User: The target is cytokinin riboside 5'-monophosphate phosphoribohydrolase from Betaproteobacteria, and the starting design is an 88-residue minibinder.

Target: MVNPVFSIAVYCGSRPGTEPAHTDAATEVGTWIGSRGGQLVYGGGKTGLMGTVARACAQAGGRVLGVMPRALVAREVANTDCDELVVVETMHERKAIMAERSDAFIAMAGGIGTFEELFEIWTWRQLGYHNKPVGLLNINGYYDGLNTFIQTALRAEFMDDRQMALIEVGCEPAALLHTLVGHWEDNLKGR

Starting binder: SEKIEIEYIRAKNDRESAENLERIFENWLEEAEEKREEYKKNPGKMSEESFKYLNLLIYQLEDFIKWAFEEKQYYKKLEKKYEEELKQ

Predicted structure:
């Protein structure tokens, strides 16, 4: 494949966690992207949910773009089976390249790094640095606490409806991905 | 060893993530506190119900900042531990 139809950044953990549902969701996300001629943009790792989403995308015929700090590449944690591996020097560069090379973003289960990536890309959209769709995939209630926090902010009138519309929360991978790509397609038409 | 080097890099990255989250929540807290001060100067600017949720949000943001600070301190210690082990 020469040019992907769309590119989706996936933020997720390097470990599968204790529940198979997160691994199943990662497989579904990767497969959805790949079977539709898309490109996965991700952290470049070969283990955990990162590895699962990358393998599923590749197996479905999609393109895989990894972005990884040089220090981790040198320690053989990188997925060298990526169609493209962008090597960066800092985590800030990693986040910036992932955002630049993607049309939409989705966060899945992960640790503090995944939380930070989600809040930063959502904040960047709120500030107008981009207008790309941002999704939060809430499998088995993993993000119920965060969703409660978001609702408090809405009811406090701290964020208005326009700002809250800048993040999509869903529990069904295919439905959420369809929504994100649809919003991206709508953005293209408004240009 | 290679494992210690990987753990060092991961601890450093997690510390940096905690630092950035702390900064993000501190900025949101500042905005929320400004909104609360605006209500105190002009009480008709928002409903009493929304004001109660604004106070709850401020409380939640203070908790998130504390959590992010504690995560930062934890990974800072872990980063330093592995840095010292790498020098041996």
């Amino acid at each position: 494949m020469v040019n992907p139809v769309f590119s989706i950044a996936v933020y997720c953990g390097s470990r599968p966690g204790t529940e198979p549902a997160h691994t199943d969701a990662a497989t579904e996300v990767g497969t959805w992207i790949g079977s539709r001629g898309g490109q996965l943009v991700y952290g470049g790792g070969k283990t955990g949910l990162m590895g699962t989403v990358a393998r599923a995308c590749a197996q479905a015929g999609g393109r895989v773009l990894g972005v990884m700090p040089r220090a981790l590449v040198a320690r053989e944690v990188a997925n060298t089976d990526c169609d493209e591996l962008v090597v960066v020097e800092t985590m800030h560069e990693r986040k910036a390249i992932m955002a630049e090379r993607s049309d939409a973003f989705i966060a899945m289960a992960g640790g503090i790094g995944t939380f930070e990536e989600l809040f930063e890309i959502w904040t960047w959209r709120q500030l107008g640095y981009h207008n790309k769709p941002v999704g939060l995939l809430n499998i088995n209630g993993y993000y119920d606490g965060l969703n409660t926090f978001i609702q408090t902010a809405l009811r406090a009138e701290f964020m208005d409806d326009r700002q809250m519309a800048l993040i999509e929360v869903g529990c069904e991978p295919a439905a959420l991905l369809h929504t994100l790509v649809g919003h991206w397609e709508d953005n293209l038409k408004g240009r | 060893s290679e494992k210690i080097e990987i753990e060092y890099i991961r601890a450093k990255n997690d510390r940096e993530s905690a630092e950035n989250l702390e900064r993000i929540f501190e900025n949101w807290l500042e905005e929320a506190e400004e909104k609360r001060e605006e209500y105190k100067k002009n009480p008709g600017k928002m409903s009493e119900e929304s004001f109660k949720y604004l106070n709850l949000l401020i409380y939640q943001l203070e908790d998130f900042i504390k959590w992010a600070f504690e995560e930062k301190q934890y990974y800072k210690k872990l980063e330093k531990k592995y840095e010292e082990e790498l020098k041996q």

What does the site look like?

Model: It is mostly helical. Hydrophobic target residues, including I112, F115, F119, W122, F149 and F158, lie alongside charged ones such as R75, E116 and E157, and the binder lays two helices across them. Every structure and binding outcome here is a computed prediction, not a measurement.

User: What happens with Y53W in the binder's second helix?

Model: Y53 hydrogen-bonds to the target's R155 and rests against R155 and A156. The mutant is about level with the start by the score, so tyrosine stays. Tryptophan loses the hydrogen bond but adds contact with T152, and the two changes may offset each other.

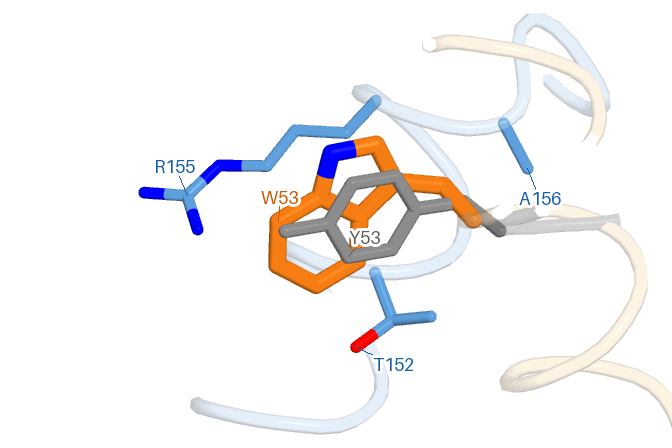
Binder swap Y53W beside target T152, R155 and A156, with the old side chain gray, the new one orange and target residues blue. Each close-up shows one of several predicted models, with close polar atoms joined by dashes; the description keeps to bonds found in a majority of the models.

User: And E31Y, in the first helix?

Model: E31 lies against the target's F158. This swap is computed to be favorable, and the mutant becomes the current lead. Tyrosine keeps that contact and hydrogen-bonds to the F158 backbone. Elsewhere, binder W28 gains a hydrogen bond to target T123, while binder L57 loses touch with A156. A ring probably suits the neighboring phenylalanine better than a carboxylate does.

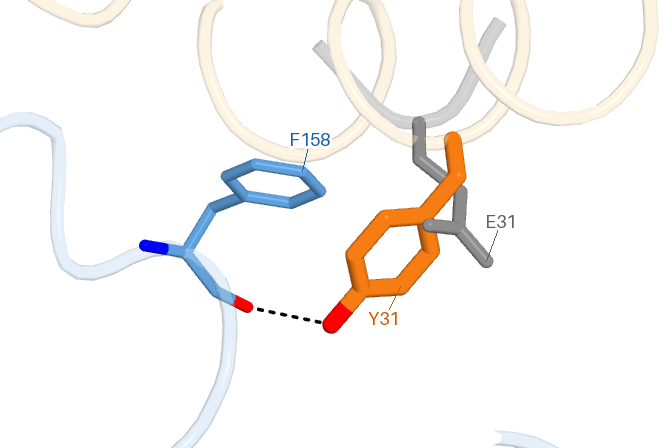
Binder swap E31Y beside target F158.

User: What does Q60L do?

Model: Q60, on the second helix, touches the target's F149 and T152. The mutant is a poorer predicted binder than the current lead. Leucine touches the same residues, so the contacts do not explain the drop.

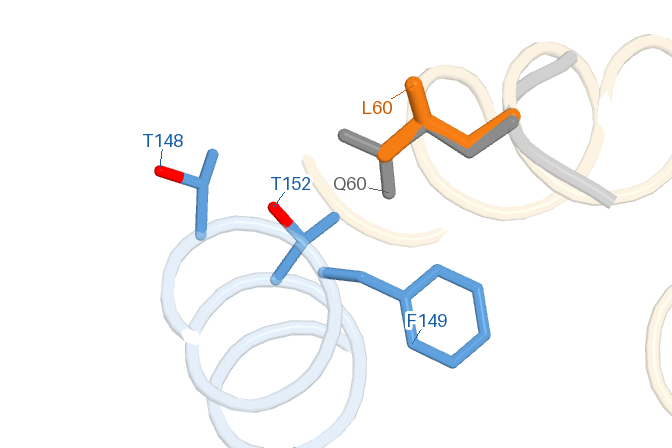
Binder swap Q60L with target T148, F149 and T152.

User: How about S17A?

Model: S17 sits on the first helix against the target's I112 and E116. The swap is computed to be roughly neutral, and the current lead is unchanged. Alanine keeps both contacts, though binder L57 loses one with T152. The serine hydroxyl seems to add little.

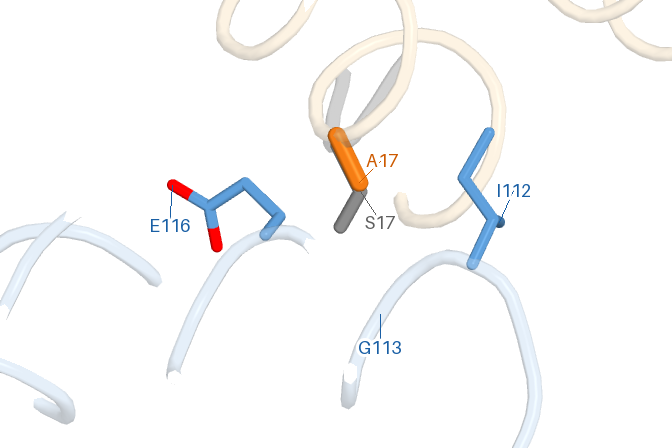
Binder swap S17A with target I112, G113 and E116.

User: What about D14F, a turn earlier?

Model: In the current lead, D14 forms a salt bridge with the target's R15 and touches I112. The mutant is expected to be a weaker binder. Phenylalanine still reaches I112 but cannot pair with arginine, which may account for the loss. Binder S17 also parts from I112, and binder W28 loses its hydrogen bond to T123.

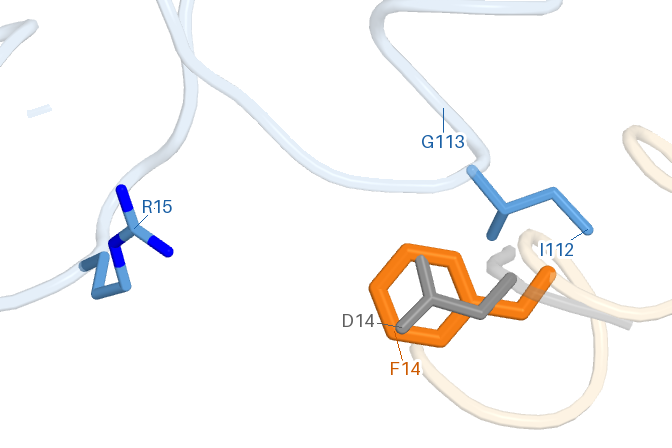
Binder swap D14F with target R15, I112 and G113.

User: How does W28F fare?

Model: From the first helix, W28 nestles among the target's W122, Q126, F149, F158 and M159 and hydrogen-bonds to T123. The mutant is far inferior by the score. Phenylalanine retains only F158, and binder N20 loses a hydrogen bond to E120. The smaller ring probably cannot span this patch, and it has no indole NH to donate.

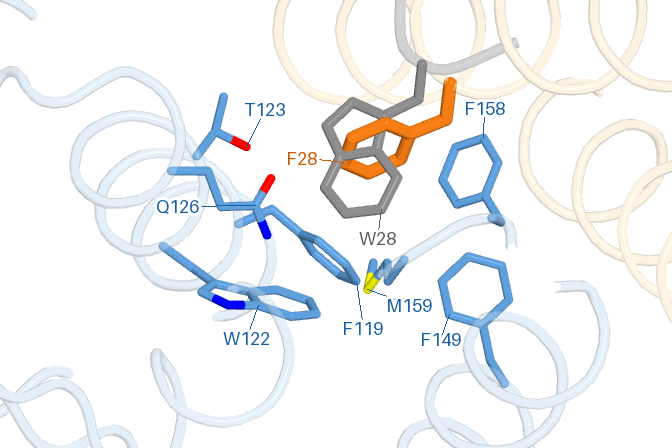
Binder swap W28F among target F119, W122, T123, Q126, F149, F158 and M159.

User: And R10L?

Model: R10, on the first helix, places its positive charge near the target's R15. Swapping it is computed to be unfavorable. Leucine removes the like-charge pairing and only grazes R15, so the contacts offer no clear reason. An apparent repulsion is not always worth removing.

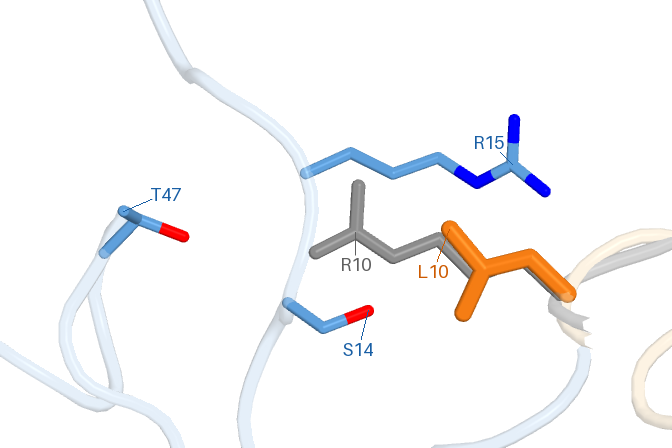
Binder swap R10L near target S14, R15 and T47.

User: What comes of L21K?

Model: L21 points from the first helix toward the target's I112, F115, E116 and F119. This mutant is expected to be a much weaker binder. It cannot be placed reliably on the target. The likely cause is the cost of burying a charge among mostly hydrophobic residues, even with E116 nearby.

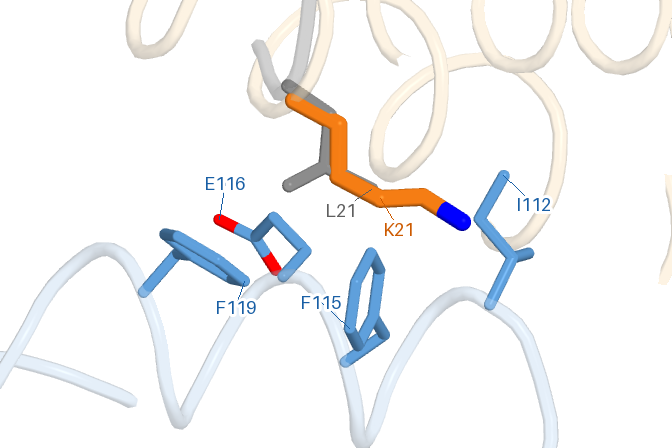
Binder swap L21K, laid onto the earlier design's pose, with target I112, F115, E116 and F119.

User: What about R23P?

Model: R23 is in the first helix and makes no consistent contact with the target. The swap is computed to be strongly unfavorable, and no dependable binding arrangement emerges. Proline lacks the backbone NH needed for helical hydrogen bonding, so it probably disrupts the helix that presents the binder's L21, F25 and W28.

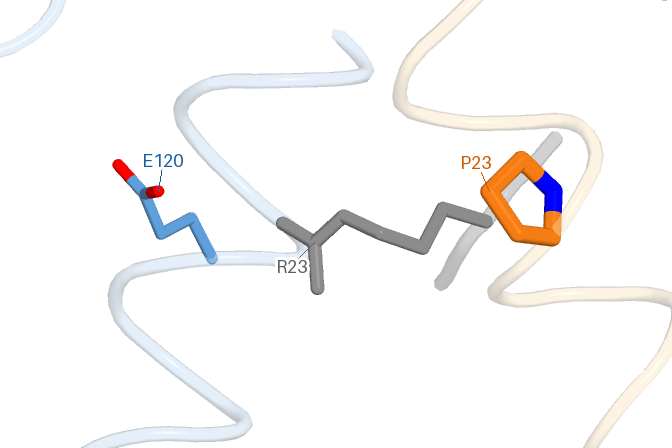
Binder swap R23P with target E120.

User: How does F64M compare?

Model: F64, on the second helix, leans on the target's F149. The mutant is a better predicted binder and becomes the current lead, now carrying E31Y and F64M. Methionine touches F119 as well as F149, perhaps because its flexible chain fits where a rigid ring cannot.

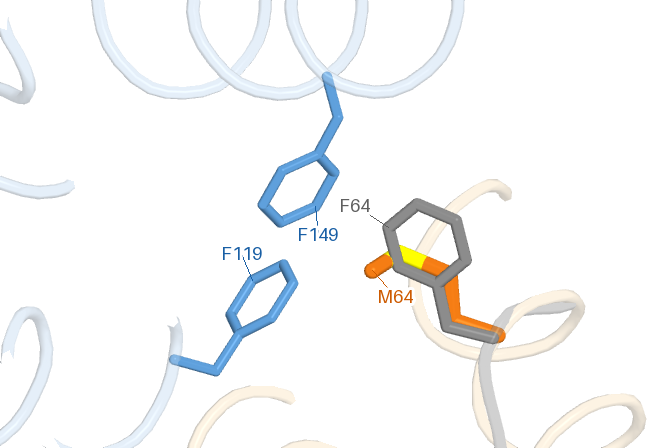
Binder swap F64M with target F119 and F149.

User: What does Q60I do?

Model: In this lead, Q60 touches the target's F149 and T152 and also hydrogen-bonds to T152. By the score, the mutant is inferior. Isoleucine keeps the packing but not the hydrogen bond. Leucine also falls short in a lead without that bond, so glutamine's shape or general polarity may matter too.

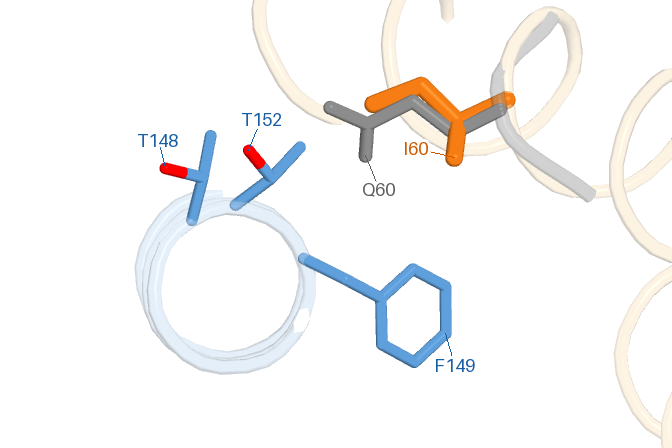
Binder swap Q60I with target T148, F149 and T152.

User: And F25H?

Model: F25, on the first helix, meets the target's F119. The result is a much poorer predicted binder. Histidine still meets F119, so the contacts alone do not account for it. Its smaller, more polar ring may be costly to bury here.

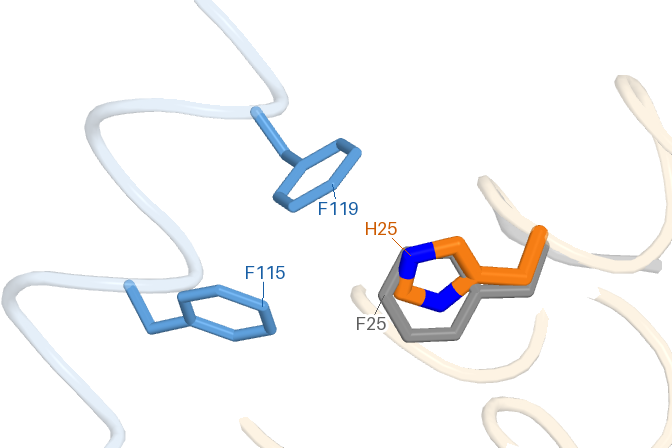
Binder swap F25H with target F115 and F119.

User: What happens with L21D?

Model: L21 still sits against the target's I112, F115, E116 and F119. The swap is computed to be highly unfavorable, leaving the binder's placement uncertain. Aspartate could be repelled by E116, but since lysine also fares badly, the simpler inference is that this spot resists charge of either sign.

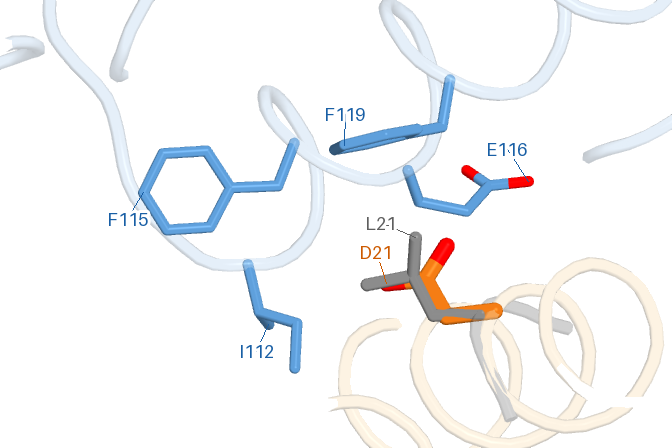
Binder swap L21D, laid onto the earlier design's pose, with target I112, F115, E116 and F119.

User: What about N13Q, S17A and Y31M together?

Model: All are on the first helix, where N13 touches the target's M91, S17 touches I112 and E116, and Y31 touches F158. The mutant is expected to be a stronger binder and becomes the current lead, retaining F64M. Each new side chain keeps the same partners. Binder L57 regains A156, while binder Q60 loses its hydrogen bond to T152. A subtly better fit is plausible, but no single swap can take the credit, and S17A alone is about neutral in an earlier lead.

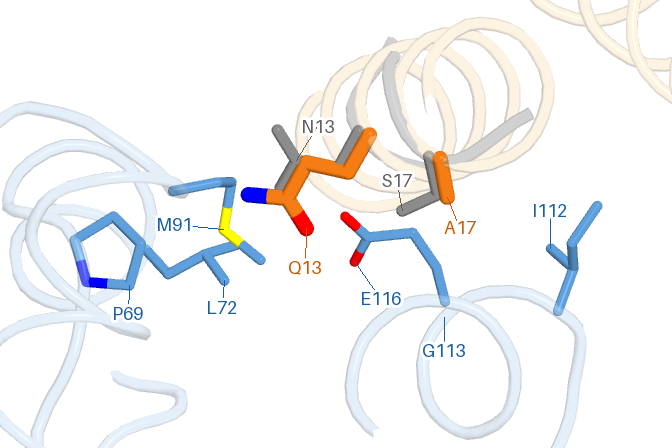
Binder swaps S17A and N13Q with target P69, L72, M91, I112, G113 and E116.

User: How does Y75L fare?

Model: Y75, on the second helix, touches the target's I112. The mutant is about as good a predicted binder as the current lead, which stays in place. Leucine makes no lasting target contact, suggesting that the tyrosine's contact contributes little.

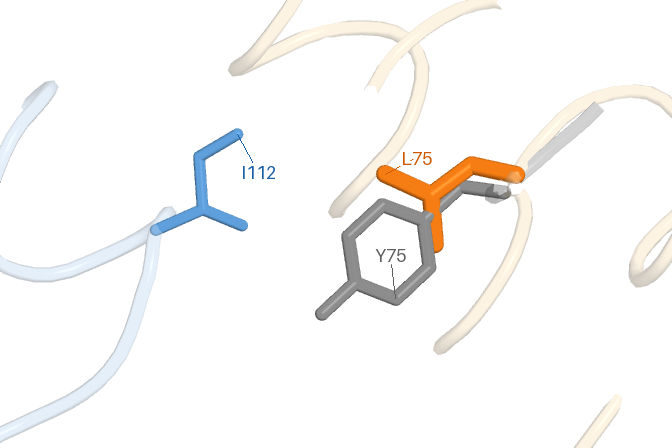
Binder swap Y75L with target I112.

User: And A18D, F25I and L57K together?

Model: On the first helix, A18 just brushes the target's I112 and F25 meets F119. On the second, L57 lies against F149, A153, A156 and F158. The combination is far inferior by the score, and no trustworthy pose is predicted. New charges near hydrophobic surfaces and the loss of an aromatic ring could each contribute, but their effects cannot be separated.

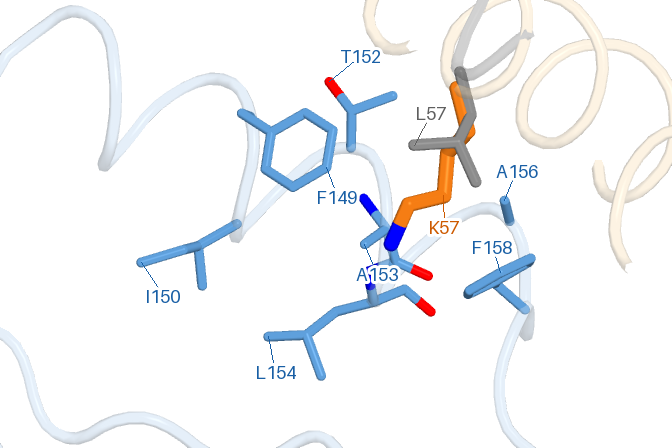
Binder swap L57K, laid onto the earlier design's pose, with target F149, I150, T152, A153, L154, A156 and F158.

User: Which design is best overall?

Model: It is the one carrying N13Q, S17A, E31M and F64M relative to the start. It is a far better predicted binder than the starting design, and its interface is modelled with confidence.

Its sequence is: SEKIEIEYIRAKQDREAAENLERIFENWLEMAEEKREEYKKNPGKMSEESFKYLNLLIYQLEDMIKWAFEEKQYYKKLEKKYEEELKQ

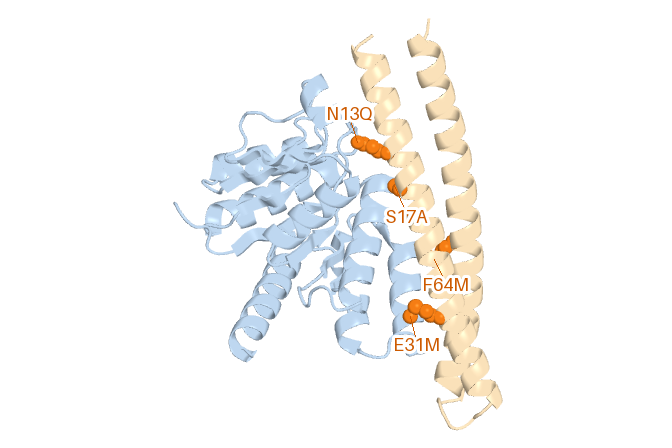
The whole final complex, with the target pale blue, the binder pale orange and side chains that differ from the start as orange spheres.

User: What does this target want from a binder?

Model: The predictions favor an unbroken helical face with a hydrophobic center. On the binder's first helix, that means leucine at 21 against the target's I112, F115 and F119, phenylalanine at 25 against F119, and tryptophan at 28 across the patch around W122, F149 and F158. On the second, methionine is preferred to phenylalanine at 64. Binder L57 also covers F149 and F158, though it is never changed alone.

Around that center, they favor tyrosine over glutamate at binder position 31, beside the target's F158, or methionine there together with Q13 and A17. They also favor keeping the binder's polar R10, D14 and Q60, where the hydrophobic replacements tried all lower predicted binding. Positions 53 and 75 appear more tolerant. The main things to avoid are a charge at 21, histidine at 25, a smaller ring at 28 and proline within the first helix, even at a position with no steady hold on the target.